# Side chains at the interface of a minibinder and an AbiEii/AbiGii family protein

The starting design is a 73-residue helical minibinder that lies against its target mainly through its third helix. The target is a Paenibacillus nucleotidyl transferase of the AbiEii/AbiGii toxin family. All structures and binding outcomes described here come from computation, not experiment.

Starting design: SRWARIEPQVNRFLERQWPEERRRVGGLPDAHAFMANVRDAFRREFAGLTEAERFLARMTLFLKAKARQRREQ

Target: MRKDIHIRQALATIIDAAGNNRWVLGGSSGLLLRGLQLPTEPNDIDLYCDDKDMLSIHRALQQFAIDDPELSESDIYRSTLSHYQIGQYRVELVGGFQISAHGCRYKTEVKNVLRHYSKAVDVGVNGLHQLVHIVPLAHELWFNALRDRSDRVELIVDAIRLSRIEHKKALTVIEQKNGFPKELIECVNGWINDQREGELEWTLKLSSGLPVVQ

Predicted complex (target, then binder):
């Protein structure tokens, strides 16, 4: 039995009810489906959408809803939230997500950015093809850095290093659209490029005869 | 850039503090424990930075400490 069968079934249910073109999958469920090694299995499914799509998605998921969309604000977060019970999962729909921390304001654009640079994963059952679009790792990197999740940042940096070229466009677009300070951008580039001699894992692999992934 | 000056300071801090942590633990330090143990020293040494710069320096220190831990295993 696939260890992720229950999460795939829940996502298929969401796609059946609401389609797949107005939201993207983020958070630990998205990282799991990307194949990253998480310390614990996800209990939650986090969906992101633009503000303008919030009500239509909520209406499509009404049969599973446990509340209605409501603005939620904290010191660093601002979004509209609604919740659903689908199978064993608490599903959170996050509309118009924004995080403000460390002199940055990161506001997501789902249709124009996160979906455009998403990874598509087939979660269909019974021979059906049903694609879930997972937020780019570039999103997860900046989001988790800004909320001080160093454990997540390490995991995501390691994943980006395996395919740096694949992720560079999404990083650039997110950084430019949100106007992140140049110093922060330079720091994040240092984390993922691994060219600063103090972190010479690929150089050590070359000297040991191991294959080098470019 | 300002980061080009800050990163060498992070490297020097790691080079000073990691051996002390190794002696304190009597073996290979854990990066999470290291970060907790150097918190006050870090705050003092990087007090002149802005909040954003200190955040970046702290995250960078953690990533470098994890890399050091992996290398020494």
């Amino acid at each position: 039995m696939r260890k992720d069968i229950h999460i795939r079934q829940a996502l298929a249910t969401i796609i059946d009810a609401a389609g797949n073109n107005r939201w993207v999958l983020g958070g630990s469920s998205g990282l799991l489906l990307r194949g990253l090694q998480l310390p614990t299995e996800p209990n939650d499914i986090d969906l992101y959408c633009d503000d303008k799509d919030m009500l239509s998605i909520h209406r499509a998921l009404q049969q599973f809803a446990i509340d209605d969309p409501e603005l939620s604000e904290s010191d660093i977060y601002r979004s509209t939230l609604s919740h659903y019970q689908i199978g064993q999962y608490r599903v959170e729909l996050v509309g118009g997500f924004q995080i403000s921390a460390h002199g940055c304001r990161y506001k997501t654009e789902v249709k124009n950015v996160l979906r455009h640079y998403s990874k598509a994963v087939d979660v269909g059952v019974n021979g059906l093809h049903q694609l879930v679009h997972i937020v780019p790792l570039a999103h997860e990197l900046w989001f988790n850095a800004l909320r001080d999740r160093s454990d997540r940042v390490e995991l995501i940096v390691d994943a980006i290093r395996l395919s740096r070229i694949e992720h560079k466009k999404a990083l650039t677009v997110i950084e430019q659209k949100n106007g992140f300070p140049k110093e922060l951008i330079e720091c994040v580039n240092g984390w993922i490029n691994d060219q600063r001699e103090g972190e010479l894992e690929w150089t050590l692999k070359l000297s040991s005869g191991l294959p080098v992934v470019q | 850039s300002r980061w080009a000056r800050i990163e060498p300071q992070v490297n020097r801090f790691l080079e000073r503090q990691w051996p002390e942590e190794r002696r304190r633990v009597g073996g290979l330090p854990d990066a999470h424990a290291f970060m907790a143990n150097v918190r006050d020293a870090f705050r003092r040494e990087f007090a002149g930075l802005t909040e954003a710069e200190r955040f970046l320096a702290r995250m960078t220190l953690f990533l470098k400490a994890k890399a050091r831990q992996r290398r020494e295993q």

Along helix 3, the binder's Phe55, Leu56, Met59 and Leu63 cover a largely nonpolar target surface that includes Ala145, Val153, Leu184 and Trp191. The binder's Arg58 and Arg70 pair with nearby acidic residues, while its N-terminus rests near the target's Glu186. Each step mutates the current lead, the best binder design so far.

## The central surface and its polar rim

The first step changes glutamate 7 to tyrosine, leucine 56 to isoleucine and leucine 63 to alanine. Glu7 has no stable contact, Leu56 rests on the target's Leu184 and Cys187, and Leu63 on its Val153, Glu154 and Trp191. After these mutations, predicted affinity is much lower, and the binder cannot be placed reliably. Lost nonpolar contact at position 63 is a plausible cause, although the three effects cannot be separated.

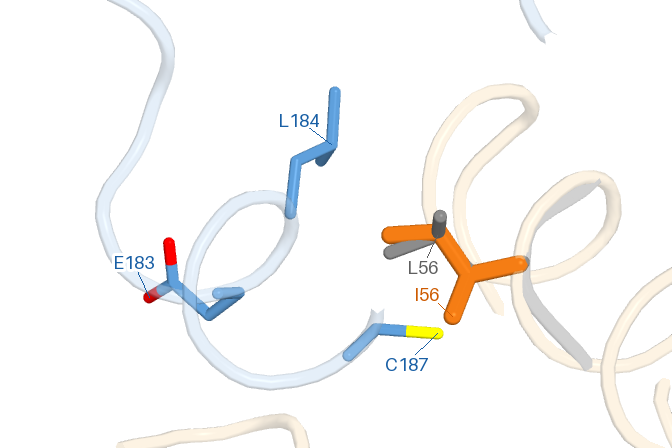
Leucine 56 to isoleucine, overlaid on the earlier pose near target Glu183, Leu184 and Cys187, with the old side chain gray, the new one orange and target residues blue. Each close-up shows one of several predicted models, with close polar atoms joined by dashes; the description keeps to bonds found in a majority of the models.

Next, glutamate 7 to tyrosine is made alone, at that same unengaged helix 1 position. Modelled binding stays about where it was. The tyrosine hydrogen-bonds to the target's Asp194 and the pose shifts, with no net benefit. This suggests that the previous loss involved the helix 3 mutations.

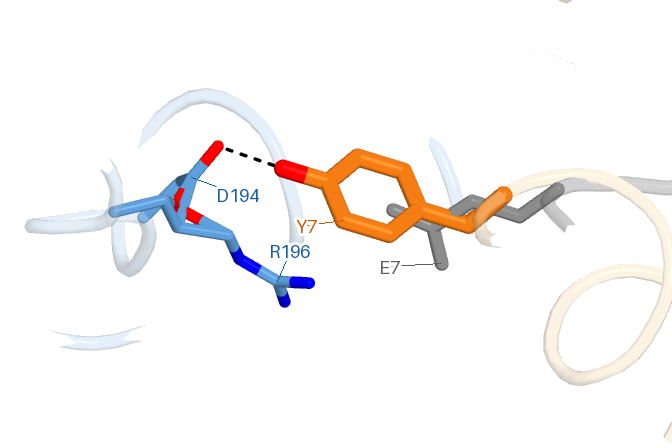
Glutamate 7 to tyrosine, with target Asp194 and Arg196.

Arginine 58 to tryptophan replaces a helix 3 residue that forms a salt bridge with the target's Asp148. Once it is made, the binder is expected to grip more loosely than the current lead. The pose shifts and the tryptophan finds no lasting partner, so the lost charge pair probably accounts for the decline.

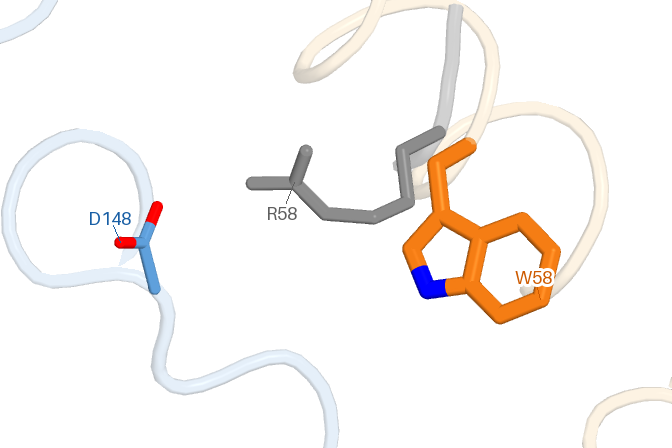
Arginine 58 to tryptophan, with target Asp148.

The following step combines tryptophan 3 to arginine, glutamate 7 to alanine and asparagine 37 to glutamate. Of the old residues, only Trp3 engages the target, at Glu186 and Cys187. Predicted affinity for this variant goes down. None of the replacements holds a contact, which makes the missing indole ring the likeliest cause, though it is not tested alone.

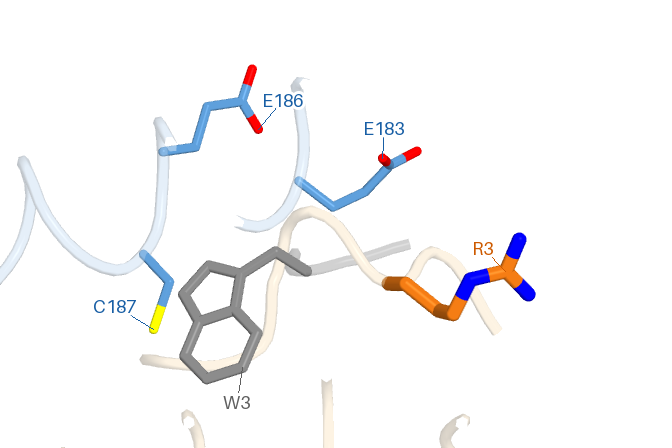
Tryptophan 3 to arginine, with target Glu183, Glu186 and Cys187.

Lysine 66 to histidine alters a helix 3 side chain lying against the target's Glu154. Judged against the current lead, it confers diminished binding in the model. Histidine keeps that contact and adds a hydrogen bond, but it is mostly neutral, and this acidic patch may prefer lysine's positive charge.

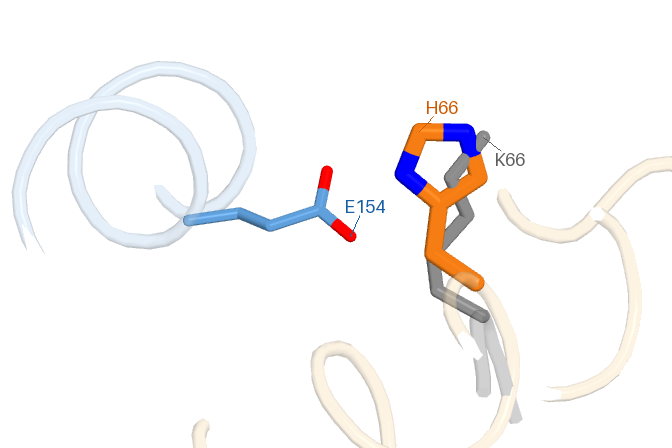
Lysine 66 to histidine, with target Glu154.

## Helix 1 and the middle of helix 3

Proline 19 to alanine affects a helix 1 position with no regular target contact. It registers as a predicted gain for binding and is carried forward. Alanine makes no contact either, but the pose shifts. Restoring the backbone amide hydrogen that proline lacks may settle the helix; the contacts themselves offer no explanation.

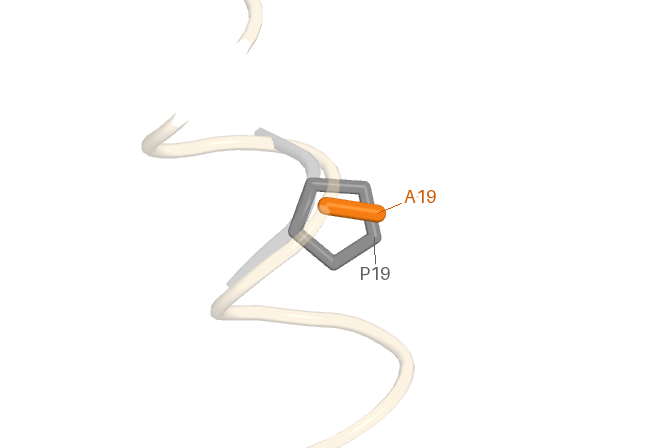
Proline 19 to alanine, with no target residue near enough to draw.

The next step changes phenylalanine 55 to tryptophan, methionine 59 to leucine and lysine 64 to arginine. Phe55 sits on the target's His102 and Ala145, Met59 on its Ser150, Val153 and Trp191, and Lys64 has no settled partner. After these mutations, computed affinity is much higher, and all three enter the current lead.

Trp55 keeps the old contacts, reaches the target's Leu146, and hydrogen-bonds to its Asp148 and Ala145 backbone. Leu59 lies against the target's Ala145, Ser150 and Trp191, while Arg64 only grazes its Arg196. The binder's Ala52 and Leu56 also pick up contacts with target Leu184 and Trp191, respectively. A closer fit along helix 3 seems responsible, but this step cannot divide the credit.

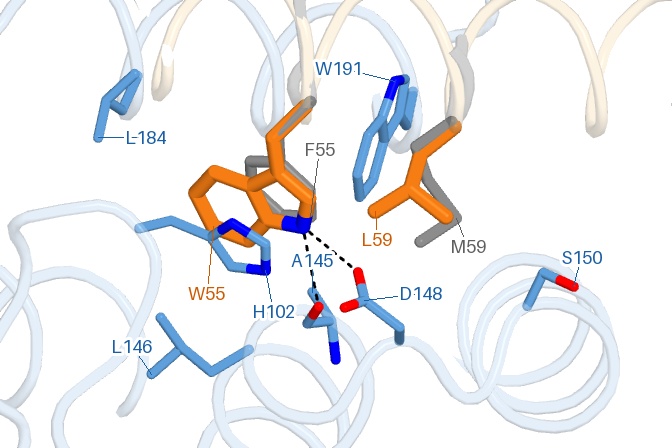
Phenylalanine 55 to tryptophan and methionine 59 to leucine, with target His102, Ala145, Leu146, Asp148, Ser150, Leu184 and Trp191.

Tryptophan 55 to phenylalanine then reverts the residue spanning the target's His102, Ala145, Leu146 and Asp148. Modelled binding goes down, so Trp55 stays. Phenylalanine retains the target's His102 and Ala145 but loses Leu146 and the hydrogen bonds, even as the binder's Leu59 picks up target Val153. Tryptophan thus contributes in its own right, probably through its larger ring and its ability to donate a hydrogen bond.

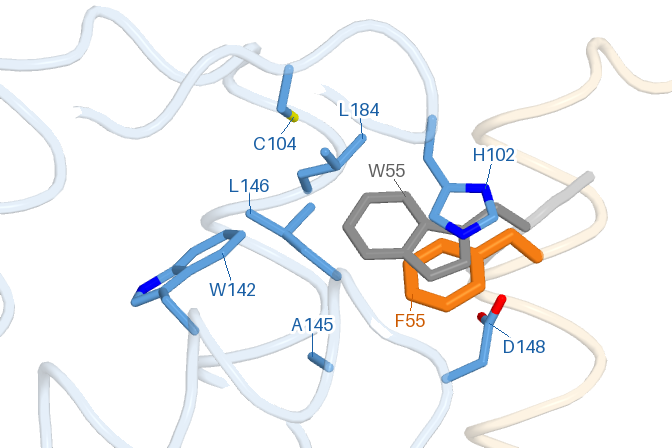
Tryptophan 55 to phenylalanine, with target residues including His102, Ala145, Leu146 and Asp148.

Leucine 56 to glycine removes a side chain that touches the target's Leu184, Cys187 and Trp191. Once it is made, the binder is predicted to grip more tightly, and this variant becomes the current lead. Glycine just brushes the target's Cys187, and the binder's Trp55 loses its hydrogen bond to the Ala145 backbone. Lost contacts do not explain a gain, but leucine may have been crowding the interface.

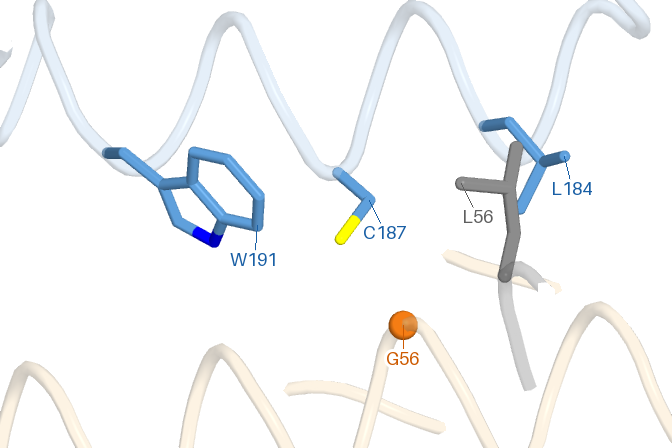
Leucine 56 to glycine, with target Leu184, Cys187 and Trp191.

## The flanks of the interface

Glutamate 7 to glutamine neutralizes a binder residue that still has no firm contact. Predicted affinity for the variant falls. Glutamine makes only a glancing contact with the target's Gly190, which leaves the decline unexplained.

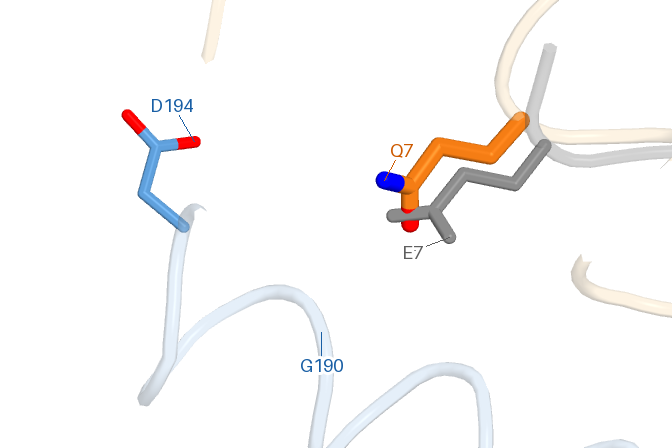
Glutamate 7 to glutamine, with target Gly190 and Asp194.

Asparagine 11 to aspartate, phenylalanine 62 to tyrosine and arginine 64 to glutamate come together. Asn11 grazes the target's Arg196, Arg64 puts a like charge near it, and Phe62 rests on the target's Ser150. Relative to the current lead, the set weakens computed binding. Tyr62 keeps its contact, but neither new acid pairs with Arg196. The binder's Trp55 regains its backbone hydrogen bond, while its His32 loses one to the target's Asp151. Added negative charge may suit this acid-rich site poorly, though no single cause is isolated.

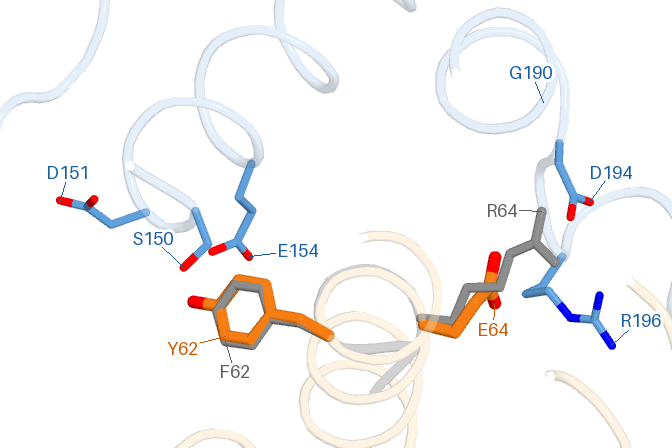
Phenylalanine 62 to tyrosine and arginine 64 to glutamate, with target residues including Ser150, Asp151 and Arg196.

Proline 8 to tyrosine changes a helix 1 residue that has no consistent target partner. For predicted binding, it is essentially neutral. Tyrosine also stays unengaged, presumably because the position lies outside the interface.

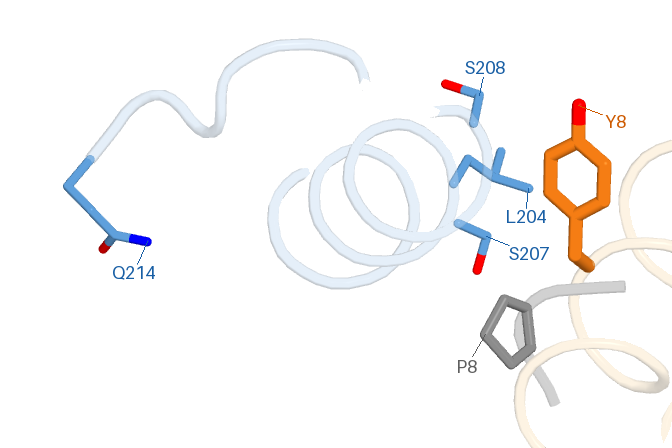
Proline 8 to tyrosine, with target Leu204, Ser207, Ser208 and Gln214.

Another step makes proline 8 to phenylalanine, glutamate 15 to valine and alanine 52 to tyrosine. Pro8 is free of contacts, Glu15 lies near the target's like-charged Glu199, and Ala52 touches its Leu184. After these mutations, expected affinity is lower. Phe8 and Val15 engage nothing, whereas Tyr52 lies on the target's Pro181 and Leu184. That ring may be too bulky, but the other mutations could share the blame.

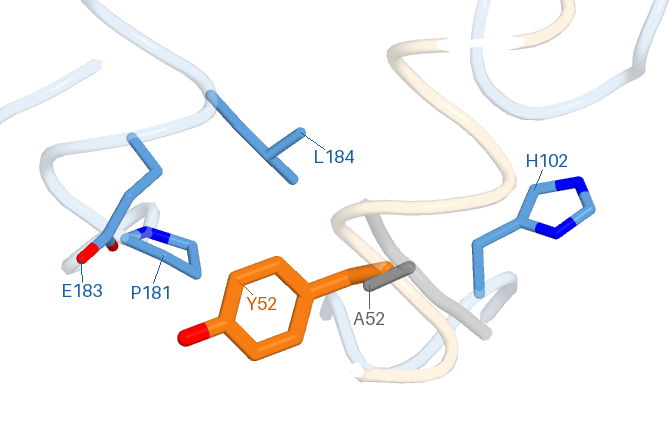
Alanine 52 to tyrosine, with target His102, Pro181, Glu183 and Leu184.

Proline 8 to leucine is then combined with asparagine 11 to aspartate and arginine 64 to histidine, replacing the unengaged proline and both neighbors of the target's Arg196. Modelled binding holds roughly steady. Leu8 and Asp11 make no stable contact, and His64 skims Arg196. The binder's Trp55 and His32 gain and lose the same hydrogen bonds as in the earlier Asp11 variant, so that variant's decline more likely involves Tyr62 or Glu64.

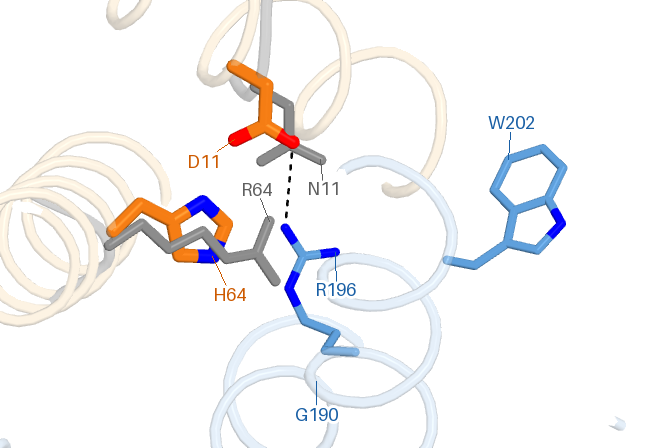
Arginine 64 to histidine and asparagine 11 to aspartate, with target Gly190, Arg196 and Trp202.

Alanine 4 to glutamate, arginine 12 to tyrosine and glutamate 15 to glutamine all fall in helix 1. Ala4 lightly touches the target's Glu186, Arg12 has no fixed partner, and Glu15 is near the target's Glu199. With these in place, the binder is predicted to grip about as tightly as the current lead. Glu4 keeps the light contact and Gln15 removes the like-charge pairing. Tyr12 meets the target's Leu206, and the binder's Gln9 reaches its Val212. These peripheral changes apparently add little or offset one another.

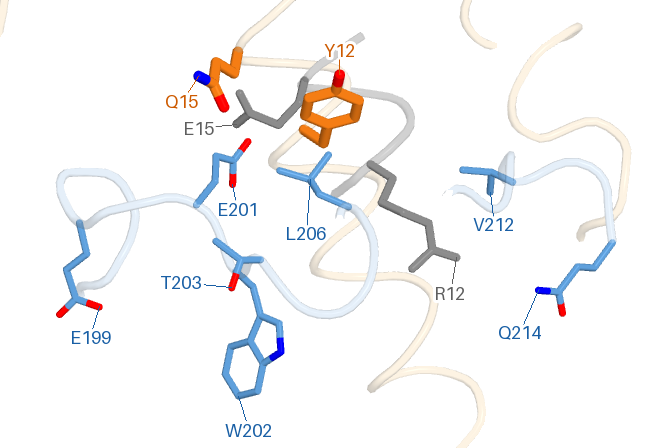
Arginine 12 to tyrosine and glutamate 15 to glutamine, with target residues including Glu199, Leu206 and Val212.

## The interface as a whole

The best design carries Ala19, Trp55, Gly56, Leu59 and Arg64. It has a confidently modelled interface and is predicted to bind far better than the starting design.

Final design: SRWARIEPQVNRFLERQWAEERRRVGGLPDAHAFMANVRDAFRREFAGLTEAERWGARLTLFLRAKARQRREQ

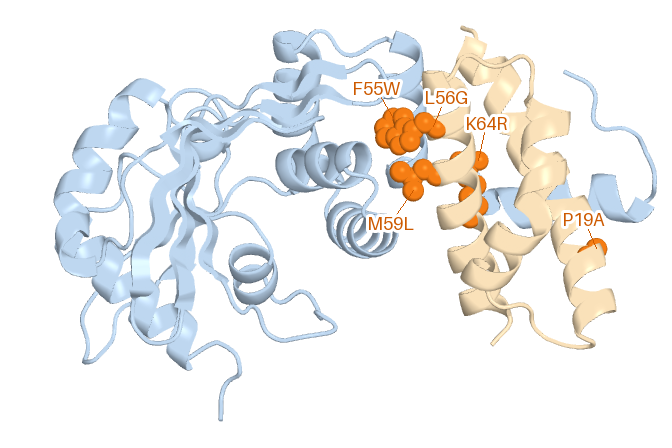
The final complex, with the target pale blue, the binder pale orange and side chains that differ from the start as orange spheres.

The predictions favor a binder anchored by helix 3. Position 55 prefers tryptophan to phenylalanine, covering the target's Ala145 and Leu146 and hydrogen-bonding to its His102 and Asp148. Beside it, glycine is preferred to leucine at 56. Leucines at 59 and 63 and a hydrogen-bonding Thr60 meet the target's Trp191, and Phe62 covers its Ser150. Positive side chains suit the acidic rim: Arg58 near the target's Asp148, Lys66 at its Glu154, and Arg70 at its Glu154 and Asp158. In helix 1, alanine is favored over proline at 19.

The predictions argue against tryptophan at 58, histidine at 66 and glutamine at 7. More tentatively, since these come only in combination, they discourage replacing Trp3, shortening Leu63 or enlarging Ala52. Extra peripheral contacts from helix 1 bring no computed gain.